A binder that docks on the exposed edge of a β-sheet has two chemical problems to solve. It must pair with backbone groups that would otherwise hydrogen-bond to water, and it must fit its side chains to the surface alongside. On the target considered here, a YncE family protein from Mycolicibacterium hassiacum, that surface mixed valines and aromatic rings with both acidic and basic residues.

The target sequence, possibly one domain of the protein, was: MLVSISPDEEYFYLLRAGFAVEMATIDDGEPILGIIVPGAIPGALAAGPSGHVAYALSGEEQALYRLDFDNRTRDSLQLGVAPRRVVATDNYVFVGHDTQLSVVDVRSWTVISTLPLAAGTRDMALSADGSYLYVAGHQVVQVFSVADLVARVETEVAV

The starting design was an 83-residue minibinder: SPPSTMEIPITDALRAAARRGTEEYLRGRGPDDPAHWVRLTFRELRRVAPDLDDDALAAIMRVLGPRGLDFYVDEFVRRRLRQ

The predicted pose of the binder on its target:
């Protein structure tokens, strides 16, 4: 059972049985509502920094899902390659793959950049202040400046 | 070259430190909870990597530790930053 806690520490998100993401209150742990993510990847769940939003990955569809628990909606975004892990800021979602990192702009809901990864993704985390992204592979942790990752948007390239 | 600002090798010393933290947790009389494992392992990693910041050690613990401990690692780092 995987848990991700909202930044305000009032709610947490659970992935059950590889298909349902549930939002629950911290106080009593009872699920309030759930949203289905077909083929959800275990260990690939991120709470959004604000609001009642969570992000999950589908291995079956090779997709990123945005789950809006206020409106009970889901949006999928095709990634085209098998994803492994996800973390989110207010404005961007970062998806780690075996050989690349995808940068997603939350407002446009598009992949705005991809970068090669030398060592793959076993896990990912943002620094406490959100300025650095750690992409941890089996042999090395690669550290990226979030500002540098998102600055590549100016040279939007369709490859 | 990739746009990364730094690469941190996961060395044999770091792996051994994580094993020492886990072994102490399993043999100890301390609390049977994941937060205790995080404290012990973080201490051992710090001893062999005095120059890495807390976020870097947290990333290493996520790779070398049991799966599903993300919350406890994140909470531990947040508490240290509040001090």
């Amino acid at each position: 059972m995987l848990v991700s806690i909202s930044p305000d520490e009032e709610y947490f998100y659970l992935l059950r049985a590889g298909f349902a993401v549930e939002m629950a209150t911290i106080d009593d742990g009872e699920p309030i509502l759930g949203i289905i993510v077909p083929g959800a990847i275990p260990g690939a769940l991120a709470a959004g920094p604000s609001g009642h939003v969570a992000y999950a990955l589908s291995g079956e569809e090779q997709a990123l899902y945005r789950l809006d628990f206020d409106n009970r909606t889901r949006d999928s975004l095709q990634l085209g390659v098998a994803p492994r892990r996800v973390v989110a800021t207010d404005n961007y979602v970062f998806v780690g793959h075996d050989t690349q990192l995808s940068v997603v702009d939350v407002r446009s809901w598009t992949v705005i950049s991809t970068l090669p990864l030398a060592a793959g993704t076993r896990d990912m985390a943002l620094s406490a202040d959100g300025s650095y992204l750690y992409v941890a592979g089996h042999q090395v942790v690669q550290v990226f400046s979030v500002a540098d990752l998102v600055a590549r948007v100016e040279t939007e390239v369709a490859v | 070259s990739p746009p990364s600002t730094m690469e941190i090798p996961i060395t044999d010393a770091l792996r051994a430190a994580a094993r020492r933290g886990t072994e102490e947790y399993l043999r100890g009389r301390g609390p049977d909870d994941p937060a205790h494992w995080v404290r012990l392992t973080f201490r051992e990693l710090r001893r062999v990597a005095p120059d890495l910041d807390d976020d870097a050690l947290a990333a290493i613990m996520r790779v070398l530790g049991p799966r599903g401990l993300d919350f406890y690692v994140d909470e531990f780092v947040r508490r240290r930053l509040r001090q």

All structures and binding effects described here came from calculation, not experiment.

In the starting model, binder residues 5 to 8 formed a strand that paired with target Val141 and Val143. The binder's third helix lay across target Arg122, Asp123, Ala125 and Tyr134, and its fourth reached toward target Ile5 and Glu9. Each mutant was made from the best design so far, the incumbent, and compared with it.

The first substitution was Arg62Asn, in the binder's third helix, where the arginine had rested against target Asp123 and Ala125. Predicted binding was much weaker, and the starting design remained the incumbent. The mutant could not be placed reliably on the target, so its contacts were unknown. Arginine offers a long, partly nonpolar stem and a positive tip, which suit a small alanine beside an aspartate. The short, neutral asparagine probably could supply neither.

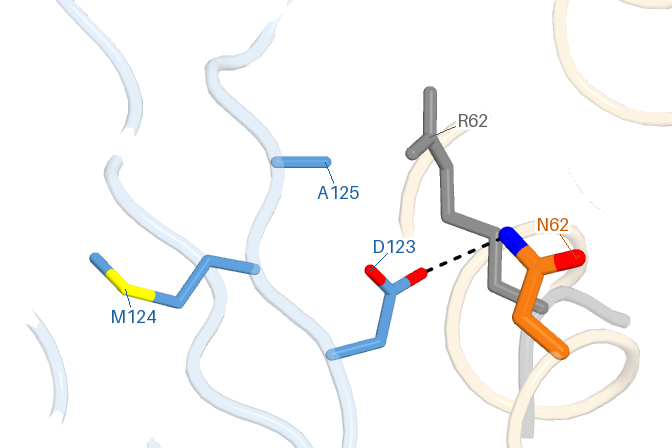
Arg62Asn beside target Asp123, Met124 and Ala125, with the old side chain gray, the new one orange and target residues blue. Here and below, any dashes link polar atoms that lie close in one sampled model; some don't hold up in repeat predictions, and the text doesn't count them.

Asp70Tyr replaced an acid in the binder's fourth helix that had sat close to the like charge of target Asp123. Predicted binding was essentially unchanged, and the substitution was not kept. The tyrosine found no lasting partner. Binder Arg62 gained a salt bridge to Asp123, but binder Asp53 lost its hydrogen bond to target Tyr134, and binder Val63 lost contact with target Arg122. Any relief from repulsion may have been offset by these losses.

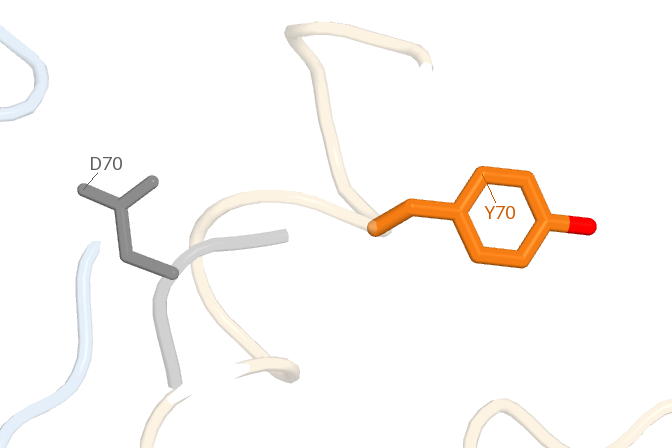
Asp70Tyr, with the old binder laid onto the new pose and no target residue near enough to be drawn.

Further along the same helix, Glu75Leu replaced a glutamate that had lain near target Glu9. This was predicted to strengthen binding, and the mutant became the incumbent. The leucine only grazed target Ile5, so the benefit probably owed more to removing a repulsion than to burying new surface. The Arg62 salt bridge appeared again and the Asp53 hydrogen bond disappeared, but both changes had also accompanied Asp70Tyr without a net gain.

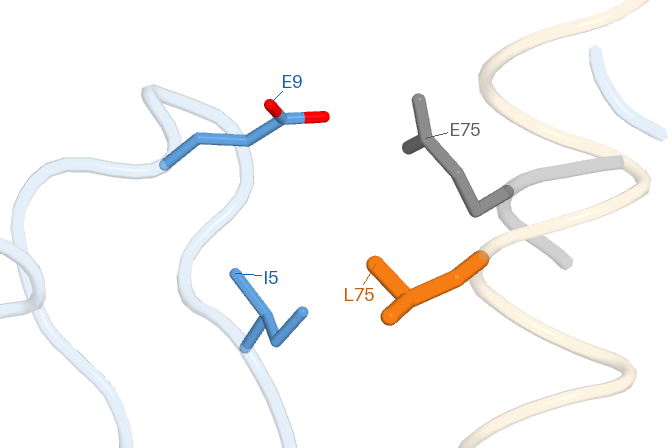
Glu75Leu with target Ile5 and Glu9.

Gly65Leu added a side chain in the loop between the binder's third and fourth helices, where the glycine had made no persistent contact with the target. The substitution was predicted to stabilize the complex and joined Glu75Leu in the incumbent. The leucine had no regular target partner either. However, binder Asp53 recovered its hydrogen bond to Tyr134, while binder Arg67 settled against target Arg85 and hydrogen-bonded to the backbone of target Arg122. Leucine allows fewer backbone conformations than glycine, so it may have acted indirectly by steadying the loop.

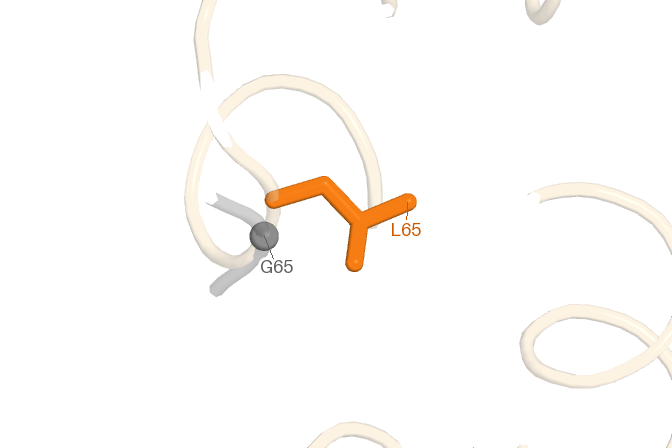
Gly65Leu, with no target residue close enough to be shown.

In the binder's strand, Glu7Val changed a residue that had leaned on target Val140 and Gln142. Predicted binding stayed about the same, so the glutamate was retained. Valine touched only Val140, and binder Arg67 drew away from Arg85. Although valine generally favors β-strands and suits a nonpolar neighbor, neither property seemed to bring a net advantage here.

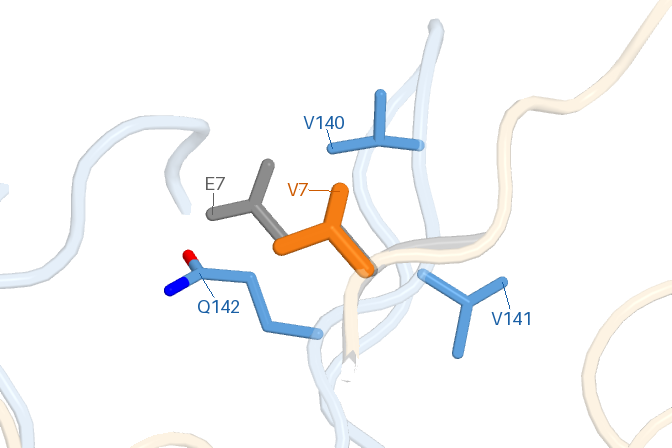
Glu7Val with target Val140, Val141 and Gln142.

The next mutant combined Glu7Arg, Arg15Phe and Asp55Tyr. Binder Glu7 had contacted Val140 and Gln142, and Arg15, in the first helix, had hydrogen-bonded to the backbone of target His138. Asp55, in the third helix, had rested on target Ser127 and Tyr134 while hydrogen-bonding to the backbone of Ala128. The combination was predicted to weaken binding greatly and was discarded. Arg7 kept only the Val140 contact, Phe15 lay against target Gln139, and Tyr55 preserved the aspartate's interactions while also packing against Ala128. Binder Ile8 lost touch with Val143. A phenyl ring cannot replace arginine's hydrogen bond, which made position 15 a plausible source of trouble, but the three effects could not be separated.

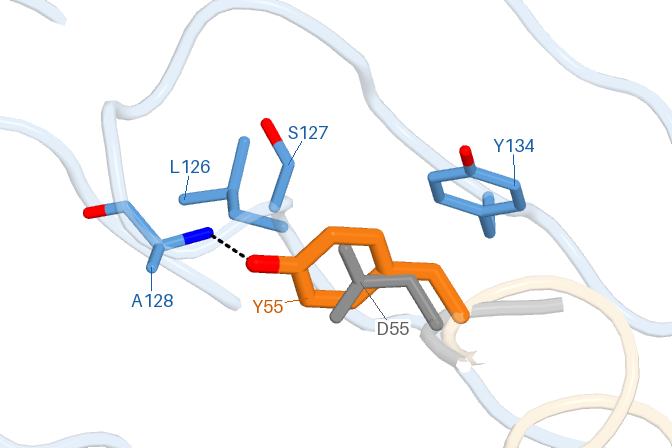
Asp55Tyr, one of this mutant's substitutions, with target Leu126, Ser127, Ala128 and Tyr134.

Ile8Phe altered a binder strand residue whose backbone had paired with target Val141 and whose side chain had met Val143. The predicted complex was strongly destabilized, and the incumbent stood. Phenylalanine kept the backbone pairing and touched both valines, but binder Val63 lost target Ala136 and binder Arg67 lost Arg85. The ring may have been too bulky for the space between the binder's strand and helices, so that extra local contact came at the expense of the wider fit.

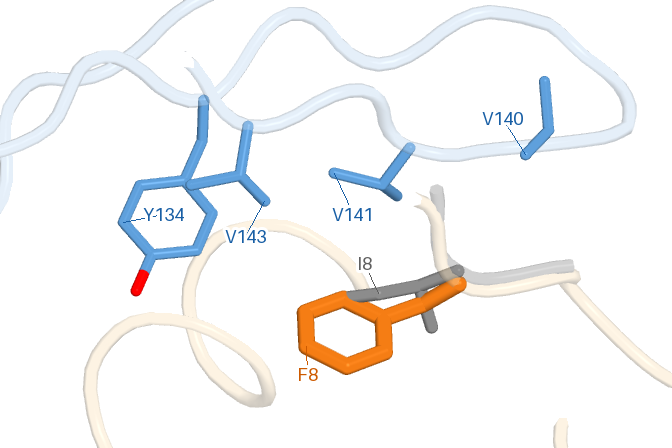
Ile8Phe with target Tyr134, Val140, Val141 and Val143.

Arg67Ser shortened a side chain in the binder's fourth helix. The arginine had packed against target Arg85, hydrogen-bonded to the backbone of Arg122 and formed a salt bridge with Asp123, all while sitting near the positive charges of both target arginines. Predicted binding hardly moved, and Arg67 stayed. Serine made no sustained contact with the target, which suggested that the arginine's attractions and repulsions had roughly cancelled.

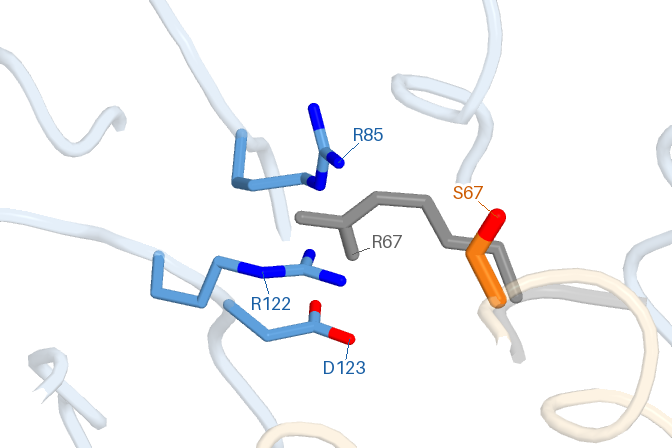
Arg67Ser with target Arg85, Arg122 and Asp123.

Ser4Thr, Ile8Ala and Val63Leu were then made together. Binder Ser4, in the loop before the strand, had touched target Gln142 and Phe144. Ile8 had paired with Val141 and packed against Val143, and Val63, in the third helix, had contacted Arg122 and Ala136. Predicted binding was far weaker, and none of the three was kept. No dependable model of the complex emerged. Alanine might have left a cavity at position 8, or leucine might have crowded position 63, but this mutant could not assign the blame.

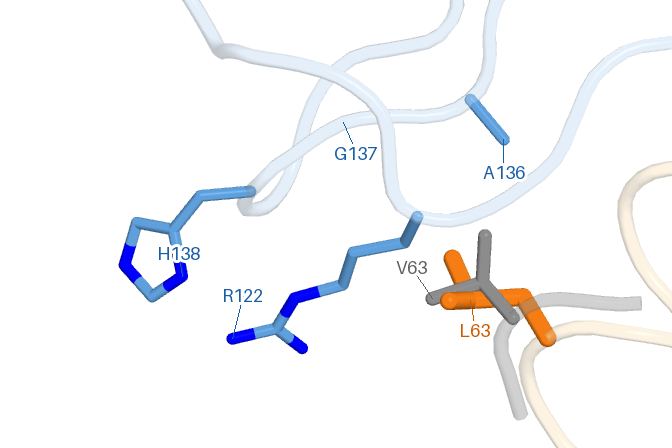
Val63Leu, one of the combined substitutions, with target Arg122, Ala136, Gly137 and His138.

Just beyond the binder's strand, Ile10Phe replaced a residue that had nestled against target Gln139, Val140 and Val141, with a backbone hydrogen bond to Gln139. It was predicted to weaken binding and was dropped. The phenylalanine kept those interactions and also reached His138. Meanwhile, binder Arg15 lost its hydrogen bond to His138, Ile8 shifted from Val143 to Val141, and Arg62 left Ala125. The larger ring seemed to gain its contact by disturbing its neighbors.

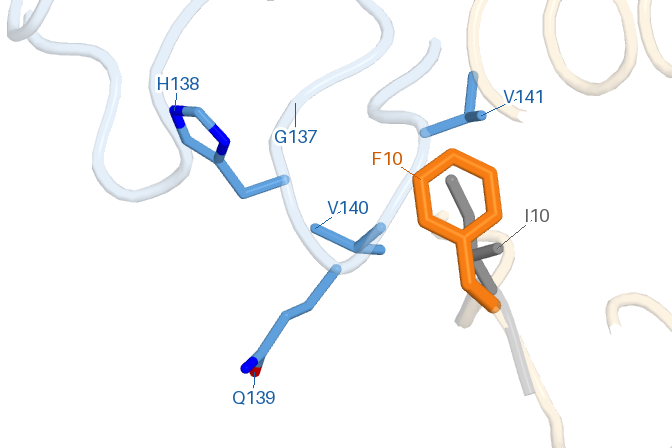
Ile10Phe with target Gly137, His138, Gln139, Val140 and Val141.

Another mutant carried Ser4Ala, Asp70Ser and Leu81Ala. Binder Ser4 had contacted Gln142 and Phe144, Asp70 had sat near the like-charged Asp123, and Leu81, late in the fourth helix, had rested on target Ala128. Together they were predicted to stabilize the complex, and all three entered the incumbent. Ala4 still packed against Phe144, while Ser70 and Ala81 merely brushed Asp123 and Ala128, respectively. Relief of repulsion at position 70 was possible, but tyrosine had removed the same charge without benefit. The gain could be credited only to the set.

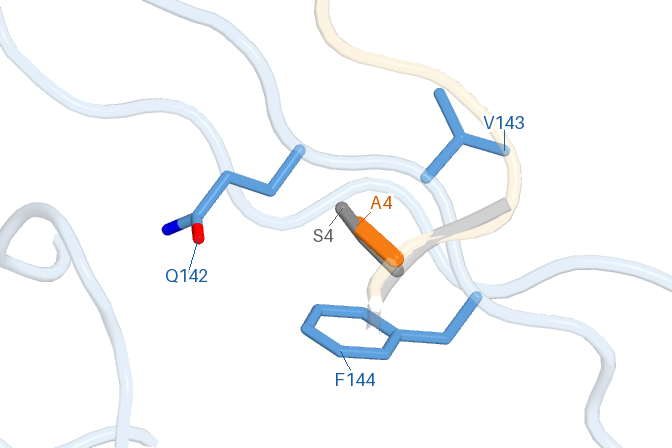
Ser4Ala, one member of this set, with target Gln142, Val143 and Phe144.

Ile8Trp returned to the binder's strand, where the isoleucine's only steady interaction was now its backbone pairing with Val141. The substitution was predicted to destabilize the complex severely and was rejected. Tryptophan kept the pairing and spread across target Tyr134, Val141 and Val143. New contacts appeared elsewhere too, but binder Ile10 lost its packing against Val140 and Val141, and binder Pro2 left target Leu115. As with phenylalanine, a large ring at position 8 apparently displaced other parts of the interface.

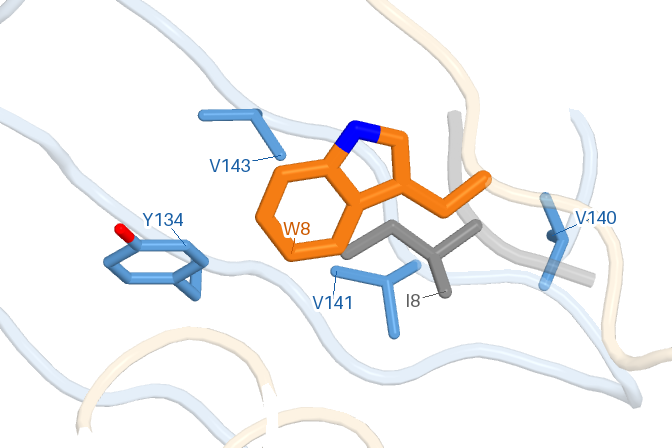
Ile8Trp with target Tyr134, Val140, Val141 and Val143.

At the binder's amino terminus, Ser1His changed a residue that had only skimmed target Leu115 and Arg152. There was no appreciable change in predicted binding, and the serine remained. Histidine made only glancing contact with Arg152, as might be expected at a mobile, exposed chain end.

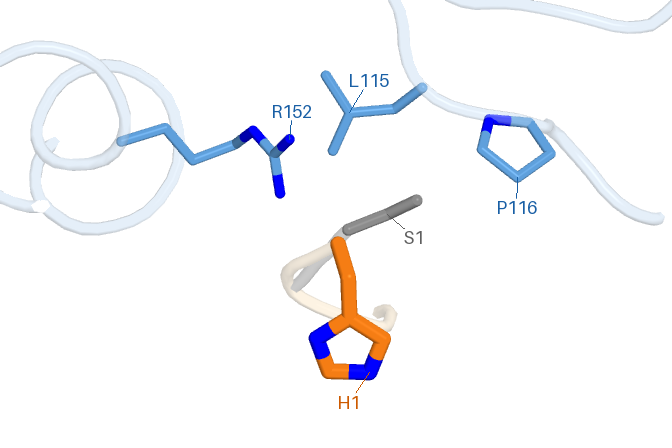
Ser1His with target Leu115, Pro116 and Arg152.

Glu7Asp, Arg67Gln and Ala81Gly came as a group. In the incumbent, binder Glu7 had touched Gln142, Arg67 had lain against Arg122 and near the charge of Arg85, and Ala81 had grazed Ala128. Predicted binding was comparable, so the group was not adopted. Asp7 contacted Val140, Gln67 hydrogen-bonded to Arg85, and Gly81 had no steady partner. Binder Ser70 gained a hydrogen bond to Asp123, and binder Arg78 a salt bridge to Glu9. These polar interactions may have been worth little in competition with water, though opposing effects could also have cancelled.

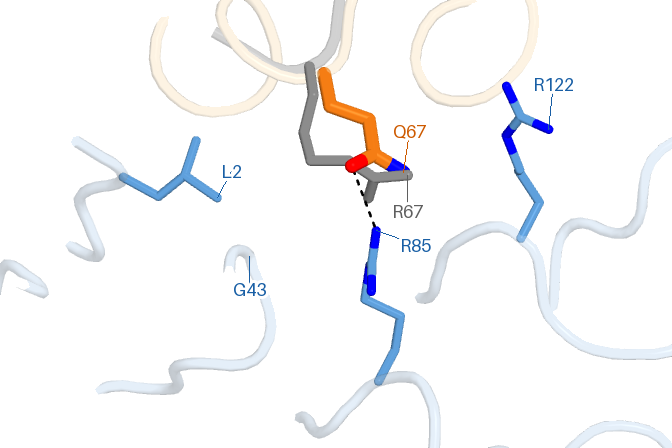
Arg67Gln, one of this group, with target Leu2, Gly43, Arg85 and Arg122.

Met6Glu placed a charge in the binder's strand, where methionine had both paired with the backbone of target Val143 and packed against that residue. The predicted stability of the complex was much the same, and methionine was kept. Glutamate preserved both interactions, and binder Arg79 gained a salt bridge to Glu9. Position 6 probably contributed mainly through its backbone, with glutamate's methylene groups supplying enough packing.

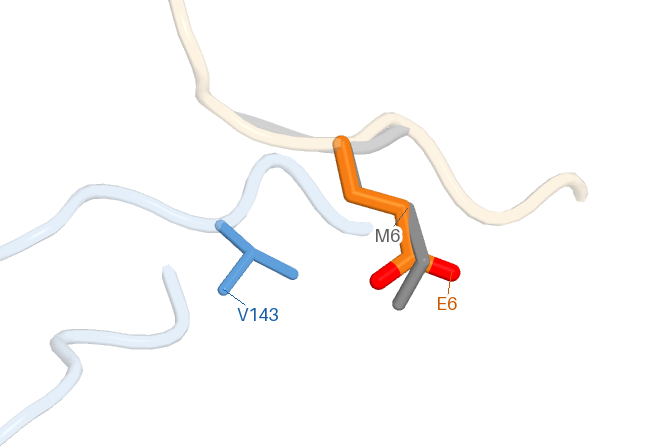
Met6Glu with target Val143.

Ala4Asn introduced an amide in the loop where binder Ala4 had rested on target Phe144. It left predicted binding roughly level, and the incumbent was unchanged. Asparagine lightly touched Gln142, Val143 and Phe144, while binder Pro3 gained contact with target Leu115 and Leu149, and binder Glu7 with Val140. This end of the binder seemed able to trade one modest contact for another.

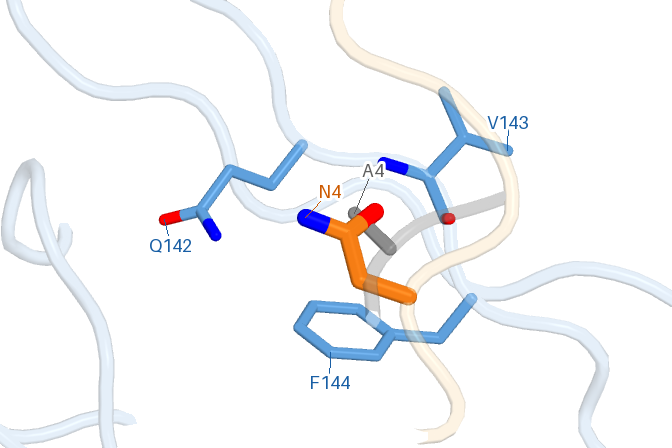
Ala4Asn with target Gln142, Val143 and Phe144.

The best design overall therefore carried Ser4Ala, Gly65Leu, Asp70Ser, Glu75Leu and Leu81Ala. Its predicted binding was much stronger than that of the starting design, and its interface was modelled with confidence.

Its sequence was: SPPATMEIPITDALRAAARRGTEEYLRGRGPDDPAHWVRLTFRELRRVAPDLDDDALAAIMRVLLPRGLSFYVDLFVRRRARQ

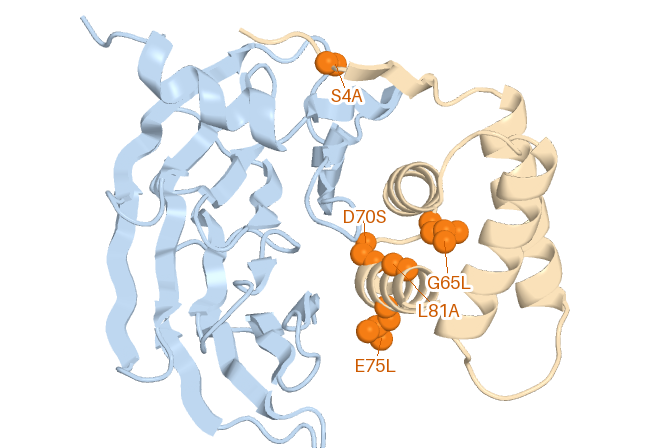
The final complex, with the target pale blue, the binder pale orange and the side chains that differ from the start as orange spheres.

For this target, the predictions favored a binder strand paired with target Val141 and Val143, extended by the backbone hydrogen bond from binder Ile10 to Gln139. They preferred isoleucine to aromatic rings at binder positions 8 and 10, even when the rings touched more of the target. Beside the strand, they favored a long, positive side chain at position 62, over target Asp123 and Ala125. Binder Arg15, Asp55 and Val63 also held the modelled interface, although none was varied alone.

Around this core, the predictions favored leucine over an acid at position 75, near target Ile5 and Glu9, and leucine over glycine in the loop at 65. Small, neutral residues at 4, 70 and 81 were favored as a set, while positions 1, 6, 7 and 67 tolerated the single substitutions tried. The clearest things to avoid, by these predictions, were extra bulk at positions 8 and 10, a short, neutral replacement for Arg62, and a negative charge facing target Glu9.